# A minibinder against a transposase

The target is a transposase, or possibly one domain of it. The site comprises several beta strands, neighbouring loops and helices, and the N-terminal segment.

Target sequence: MLRFANDLRVYLYREPVDFRCGINTLAVLVEESMRLDPLAGAVYAFRNRKCDRIKLLLYERTGFWLLLRRLEEDRFVWPRRDEDVIELTTQQLHWLLDGIDIDALRRHPARHYEHAG

Starting binder, 89 residues: HFEGYNVDVVEKDDYIIIIAINKEDPEDYYVFVYDKDGNEVDVSLGVFLEQSSDGKVMVAVSFEGKTYLFDKDGNEVDIADVFPRFFVQ

This is the structural model for those sequences.
Amino acid sequence: MLRFANDLRVYLYREPVDFRCGINTLAVLVEESMRLDPLAGAVYAFRNRKCDRIKLLLYERTGFWLLLRRLEEDRFVWPRRDEDVIELTTQQLHWLLDGIDIDALRRHPARHYEHAG
Amino acid sequence: HFEGYNVDVVEKDDYIIIIAINKEDPEDYYVFVYDKDGNEVDVSLGVFLEQSSDGKVMVAVSFEGKTYLFDKDGNEVDIADVFPRFFVQ
């Protein structure tokens, strides 16, 4: 299973983004709209209007990378928050990438969500 | 049915992995995995794009608890060589 390192900062953009734009446009969005540093070694998450695709923007020393993940018949459940920029843990990012509603999990603070499969 | 795609076939650990990437649009990609008996295996996918002049593309394939990373030519790449800070195995 592909897993993110536990010490990464993860920032999610609440509004949809036109996925026809390229890496440079997303990096400008991080700087101008999210007011964050696109070079900081954090993960920046974006969705399309349909919310069946996620793009993650990553910066390594050699340049930016995009990771694309799509669902064939389902949609990602995007967090329902007031702020335009939402900080996630790497665990919450993994749940989001699996199509889990991370806001529903936050409503059960004293119980673990257990799924036997 | 993959006219206009670069198609690579990779044999790995008793699986056959087929990677098809549209020559004009790397976000238009498909991956199929078959076991040794010819049964299709469920997979998840990622496509990585680099902002270098070469437009490098890689495909991550995860199935049955395993993850492999391939370049556009179907050669396996060690994820730690490309993303030393972002991922663990």

All structures and outcomes here are computed predictions, plausible but unverified by measurement.

Initially, binder Val47, Leu49 and Gln51 in the fourth strand pair with the backbone of target Leu68, Leu66 and Phe64. The binder's C-terminal tail pairs with target Arg3 and Ala5. Each mutant adds binder swaps to the baseline, the best design so far, and is compared with it.

## The tail and the pairing strand

For D81E/R85H/F86H, predicted binding improves. Binder His86 keeps the backbone bond to target Ala5 and trades some packing for hydrogen bonds to target Gly41 and Glu60. Binder His85 also bonds to that glutamate, and Glu81 gains a backbone hydrogen bond with target Arg61. These polar contacts may help, though no swap is isolated. This mutant becomes the baseline.

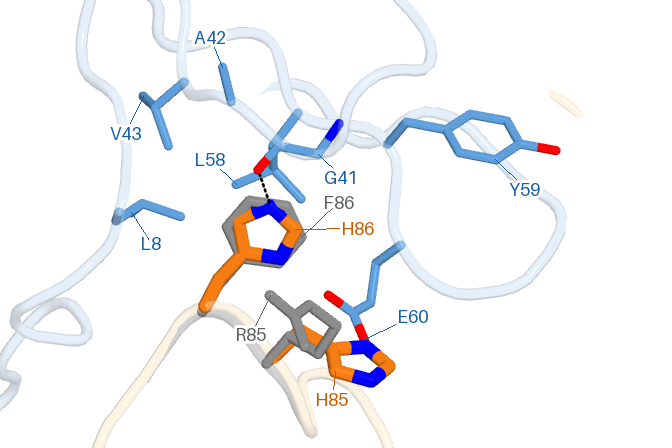
F86H and R85H near target Leu8, Gly41 and Glu60, with old side chains gray, new ones orange and target residues blue. The close-ups each come from a single predicted structure, whose polar contacts are dashed; the text counts only contacts that most of the models share.

With V47M/F48L/A60S in place, the binder is expected to bind better. Binder Met47 reaches target Leu56, Leu67 and Arg69, where valine made little contact, suggesting that a longer, flexible side chain fits. Binder Leu48 now pairs with target Leu68, and binder Ser60 rests against target Leu2. All three swaps carry forward.

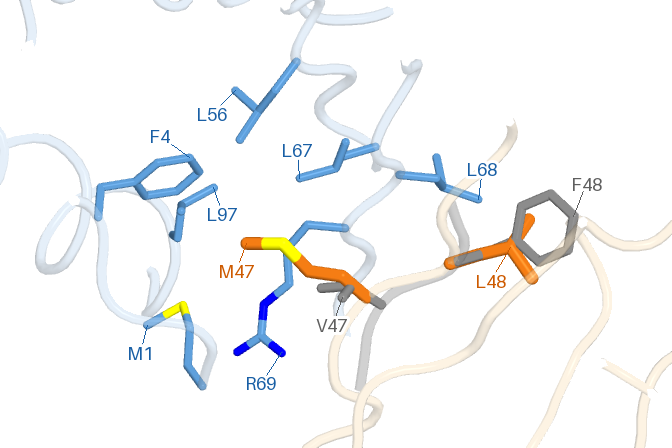
V47M and F48L beside target Leu56, Leu67, Leu68 and Arg69.

The computed effect of M47T/Q51E on binding is strongly negative. Binder Thr47 loses methionine's packing and pairs with target Leu68, while binder Glu51 exchanges a bond to target Thr62 for pairing with Phe64. The strand thus slips back to its starting register, and binder Glu27 loses its salt bridge to target Lys55.

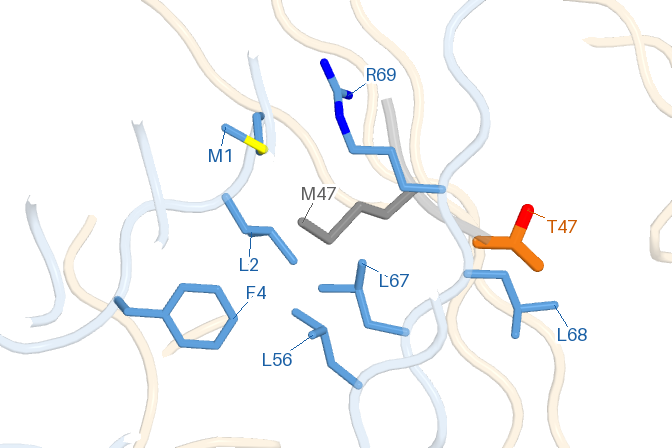
M47T beside target Leu56, Leu67, Leu68 and Arg69.

Our model suggests that D8T/L49P/Q51S greatly hinders recognition. The mutant cannot be placed reliably, so its contacts are unknown. In the baseline, binder Leu49 lies against target Leu2, Trp65 and Leu67. Proline lacks a backbone NH and tends to disrupt strands, making it a plausible but unproven cause.

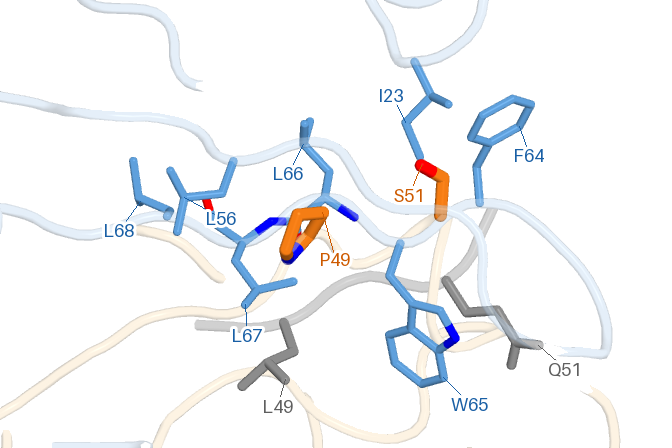
L49P and Q51S, overlaid on the earlier design's pose, near target Trp65, Leu66 and Leu67.

When it comes to L45R/L48F/F87N, predicted binding gets worse. Binder Arg45 gains a salt bridge to target Glu72, and binder Phe48 preserves the strand pairing. However, binder Asn87 only grazes the target, whereas phenylalanine covered target Leu2 and Phe4. The lost hydrophobic contact may outweigh the new charge pair.

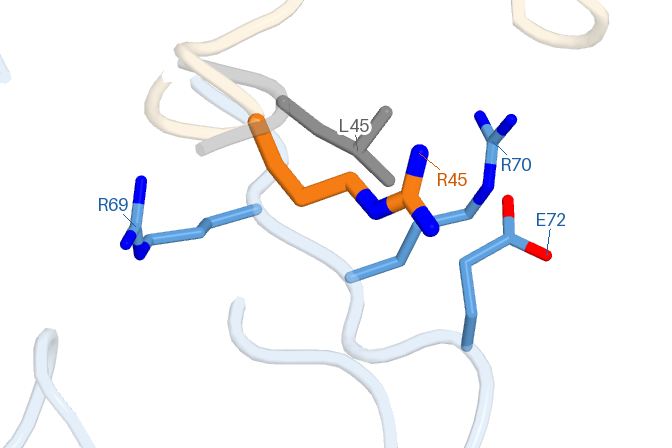
L45R near target Arg69, Arg70 and Glu72.

With Y29F/S60L/H86F in place, the binder is expected to bind about the same. Binder Phe86 gives up histidine's hydrogen bonds to target Gly41 and Glu60 but adds packing against Val43 and Tyr59, possibly an even trade. Binder Phe29 keeps its backbone bond with target Arg70, and binder Leu60 still touches target Leu2. The baseline stays.

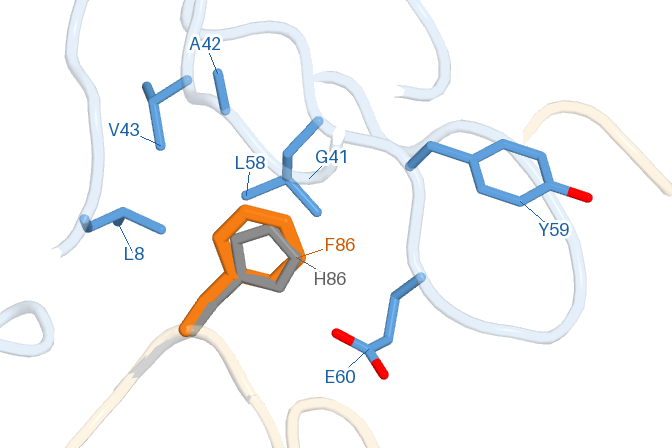
H86F among target Leu8, Gly41, Val43, Tyr59 and Glu60.

The modelled effect of L49I/F87Y on binding is strongly negative. Binder Ile49 retains target Trp65 and Leu67 but loses Leu2, while binder Tyr87 shifts from target Phe4 toward Arg3. Binder Phe83 and His85 also lose contacts with target Glu60. Although both swaps are conservative, altered branching or an added hydroxyl may fit this hydrophobic surface poorly.

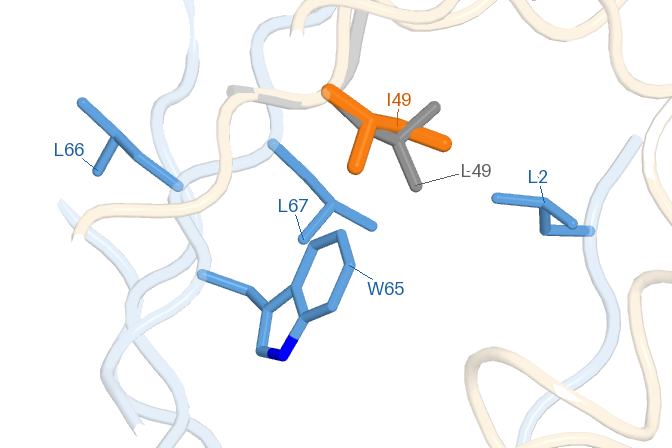
L49I beside target Leu2, Trp65 and Leu67.

Our model suggests that Q51S/V57I enhances recognition. Binder Ser51 stays against target Trp65 but lacks glutamine's hydrogen bond to Thr62. Binder position 57 makes no lasting target contact before or after, so the contacts do not explain the gain. Both swaps join the baseline, and Q51S now looks a less likely cause of the loss with D8T/L49P/Q51S.

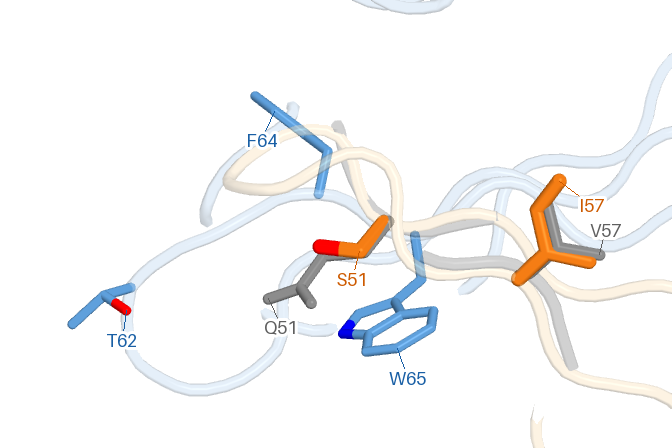
Q51S and V57I, shown with target Thr62, Phe64 and Trp65.

## The strand and its approach loop

For G46Q/S60F/H86I, predicted binding weakens. Binder Gln46 loses glycine's backbone hydrogen bond with target Arg69. Binder Ile86 keeps hydrophobic contacts but cannot reproduce histidine's side-chain bonds to target Gly41 and Glu60. Either loss could matter, while binder Phe60 remains against target Leu2.

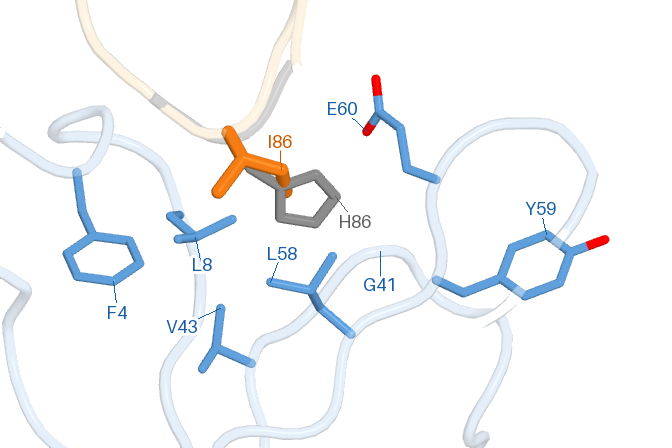
H86I among target Phe4, Leu8, Leu58 and Glu60.

With L45V/L48A/E81Q in place, the binder is expected to bind worse. The shorter binder Val45 no longer reaches target Arg70 and Glu72, and binder Leu49 loses target Leu2. Binder Ala48 maintains backbone pairing, and position 81 remains marginal to the interface. Reduced packing is the likeliest explanation.

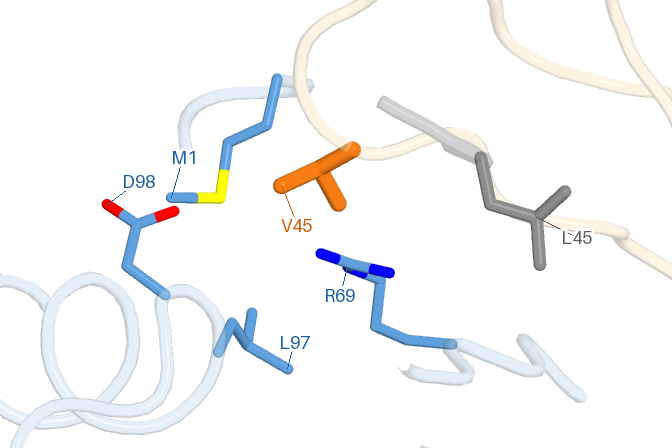
L45V, with the old binder overlaid on the new pose, near target Met1, Arg69 and Leu97.

The computed effect of M47F/L49W/F83V on binding is negative. Binder Phe47 spreads across more of the target, including Leu2, but binder positions 49, 60 and 79 all lose that leucine. Binder Val83 also lacks phenylalanine's contact with target Leu58. Bulkier strand residues may displace neighbours that were already well seated.

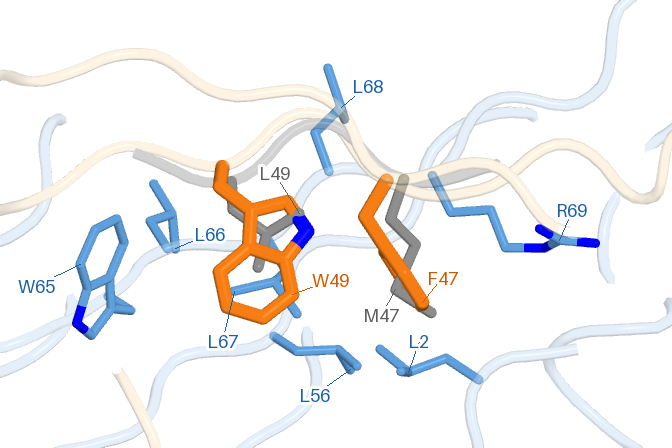
M47F and L49W beside target Leu2, Leu56, Trp65 and Leu67.

Our model suggests that L48Y/S51Y/F87Y greatly hinders recognition. Binder Tyr51 adds hydrogen bonds to target Glu60, Thr62 and Gly63, and binder Tyr48 adds packing against target Leu68. Yet binder Tyr87 largely withdraws from target Leu2 and Phe4. Both mutants containing F87Y fare much worse, which casts suspicion on that swap without isolating it.

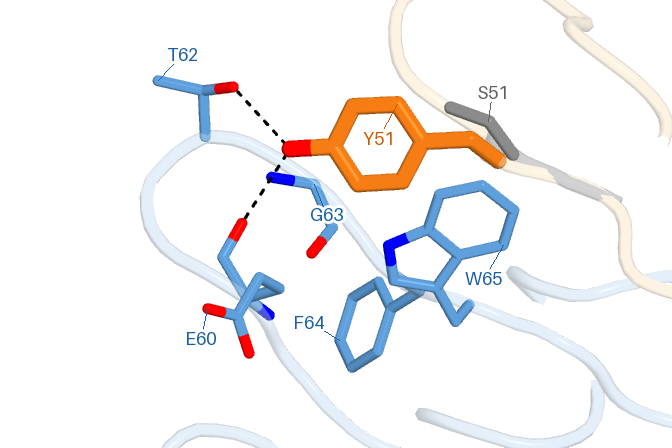
S51Y near target Glu60, Thr62, Gly63 and Trp65.

When it comes to Y29F/M58L, predicted binding stays about where it was. Binder Phe29 preserves the backbone bond with target Arg70, so tyrosine's hydroxyl appears dispensable. Binder Leu58 meets target Trp65 as methionine did. Neither swap carries forward.

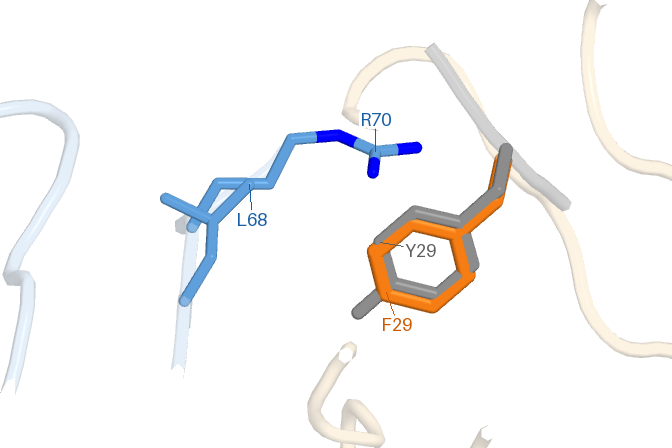
Y29F beside target Leu68 and Arg70.

## The flanking loops and the tail

With L45F/L48N/H85N in place, the binder is expected to bind far worse. Binder Phe45 leaves target Arg70 and Glu72 for Met1, Arg69 and Leu97, the very partners that binder Met47 loses. This suggests competition for one patch. Binder Asn48 and Asn85 retain their backbone bonds with target Leu68 and Glu60, respectively.

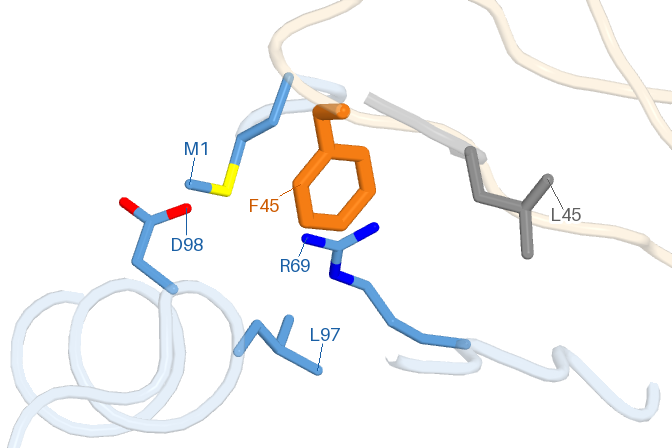
L45F, with the old binder overlaid on the new pose, near target Met1, Arg69 and Leu97.

The modelled effect of L45D/T67D/F87E on binding is strongly negative. Binder Asp45 forms a salt bridge with target Arg69 but approaches the like charge of target Asp98. Binder Asp67 loses threonine's bond to target Met1 and its packing against Leu2, while binder Glu87 leaves target Leu2 and Phe4. Carboxylates probably suit this nonpolar patch poorly.

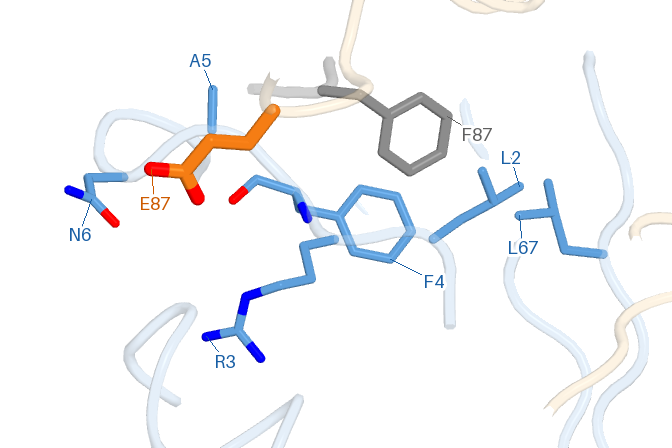
F87E beside target Leu2, Arg3 and Phe4.

Our model suggests that G46S/H85R/H86P hinders recognition. Binder Ser46 hydrogen-bonds to target Arg69, and binder Arg85 forms a salt bridge with target Glu60. Binder Pro86 keeps the backbone bond to target Ala5 but loses Leu8 and the hydrogen bonds to Gly41 and Glu60. The salt bridge apparently does not compensate for a less well filled pocket.

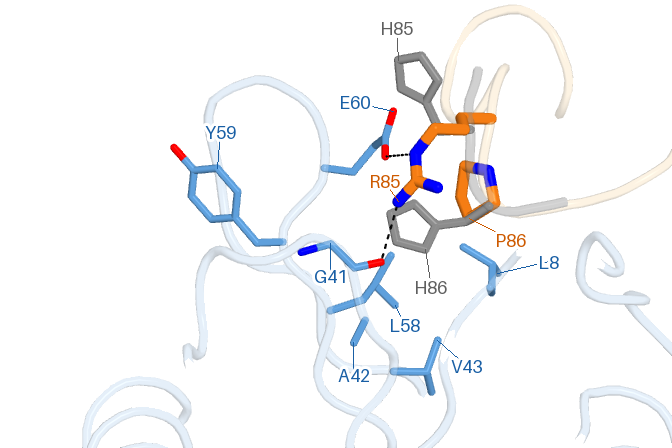
H86P and H85R near target Leu8, Gly41, Leu58 and Glu60.

For G46E/E50L/H86L, predicted binding declines. Binder Leu50 keeps its pairing with target Leu66 and adds packing there. However, binder Glu46 loses the backbone bond with target Arg69, and binder Leu86 loses target Gly41 and Glu60. As with G46Q/S60F/H86I, the loop and tail effects cannot be separated.

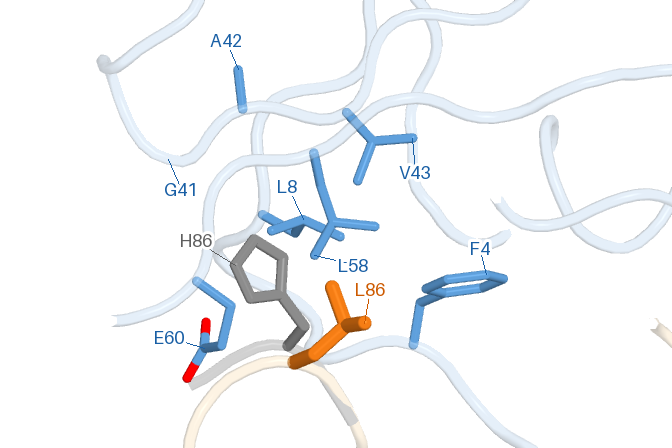
H86L among target Phe4, Leu8, Gly41 and Leu58.

With E27R/L45F/M47V in place, the binder is expected to bind far worse. Binder Arg27 replaces salt bridges to target Arg53 and Lys55 with a probably repulsive positive charge near Lys55. Binder Val47 falls short of target Met1 and Leu97, which binder Phe45 again occupies. Both charge and packing may contribute.

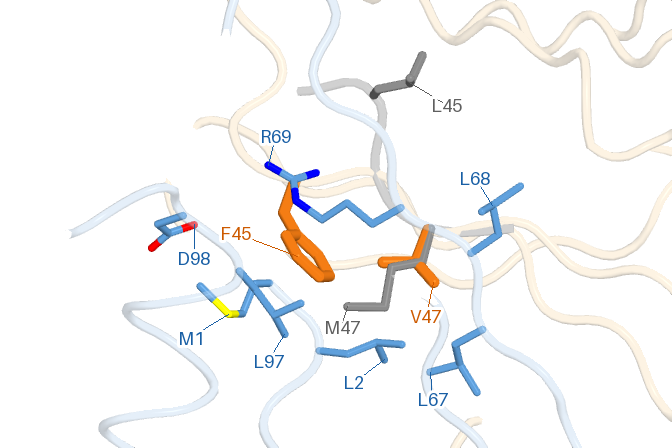
M47V and L45F near target Met1, Leu67, Arg69 and Leu97.

The computed effect of I79W/P84Y/H86I on binding is strongly negative. Binder Trp79 and Tyr84 keep their predecessors' partners, but Ile86 lacks histidine's side-chain hydrogen bonds. Binder Met47, Leu49 and Phe83 lose target Leu97, Leu2 and Leu58, respectively, suggesting that the altered tail disturbs packing across the interface.

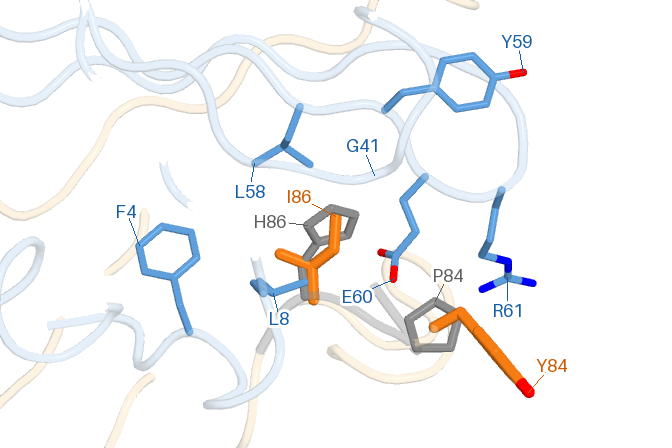
H86I and P84Y near target Leu8, Leu58, Glu60 and Arg61.

## The whole interface

The best design carries V47M/F48L/Q51S/V57I/A60S/D81E/R85H/F86H. It is predicted to bind far better than the starting binder, and its interface is modelled with confidence.

Final sequence: HFEGYNVDVVEKDDYIIIIAINKEDPEDYYVFVYDKDGNEVDVSLGMLLESSSDGKIMVSVSFEGKTYLFDKDGNEVDIAEVFPHHFVQ

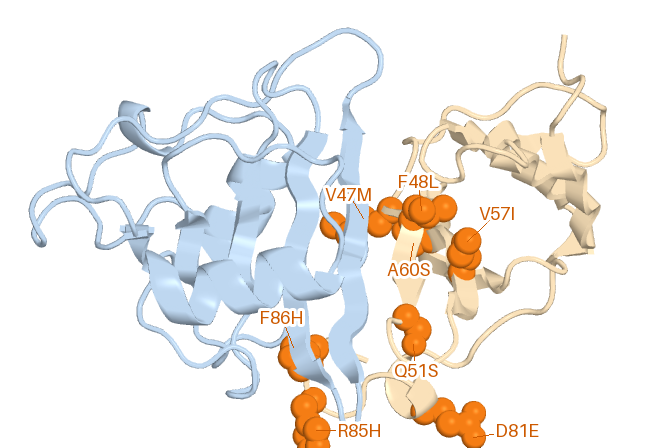
The final complex, with the target pale blue, the binder pale orange and side chains that differ from the start as orange spheres.

The predictions favor a binder that pairs with the target backbone in two places: binder residues 48, 50 and 52 with target Leu68, Leu66 and Phe64, and binder residues 86 and 88 with target Ala5 and Arg3. Side-chain preferences are inferences, because every mutant combines swaps.

Along the binder strand, the favored residues are a long, flexible methionine at 47, reaching target Met1, Leu67, Arg69 and Leu97, and leucine at 49, bridging target Leu2, Trp65 and Leu67. A small serine suffices at binder position 51. In the tail, the predictions favor phenylalanine at 83 against target Leu58 and Trp65, and at 87 against target Leu2 and Phe4. Binder position 86 appears to need a flat ring, either histidine or phenylalanine, with binder His85 alongside bonding to target Glu60. On the flank, acidic binder Glu27 complements target Arg53 and Lys55, while binder Leu45 and Gly46 seat the approach loop.

The predictions disfavor proline within the pairing strand, short or aromatic residues at binder position 47, aliphatic residues at 86, polar replacements at 87 (even tyrosine), and a positive charge at 27. They also caution against bulk at 45 or 49, where a larger side chain may cost its neighbours their contacts.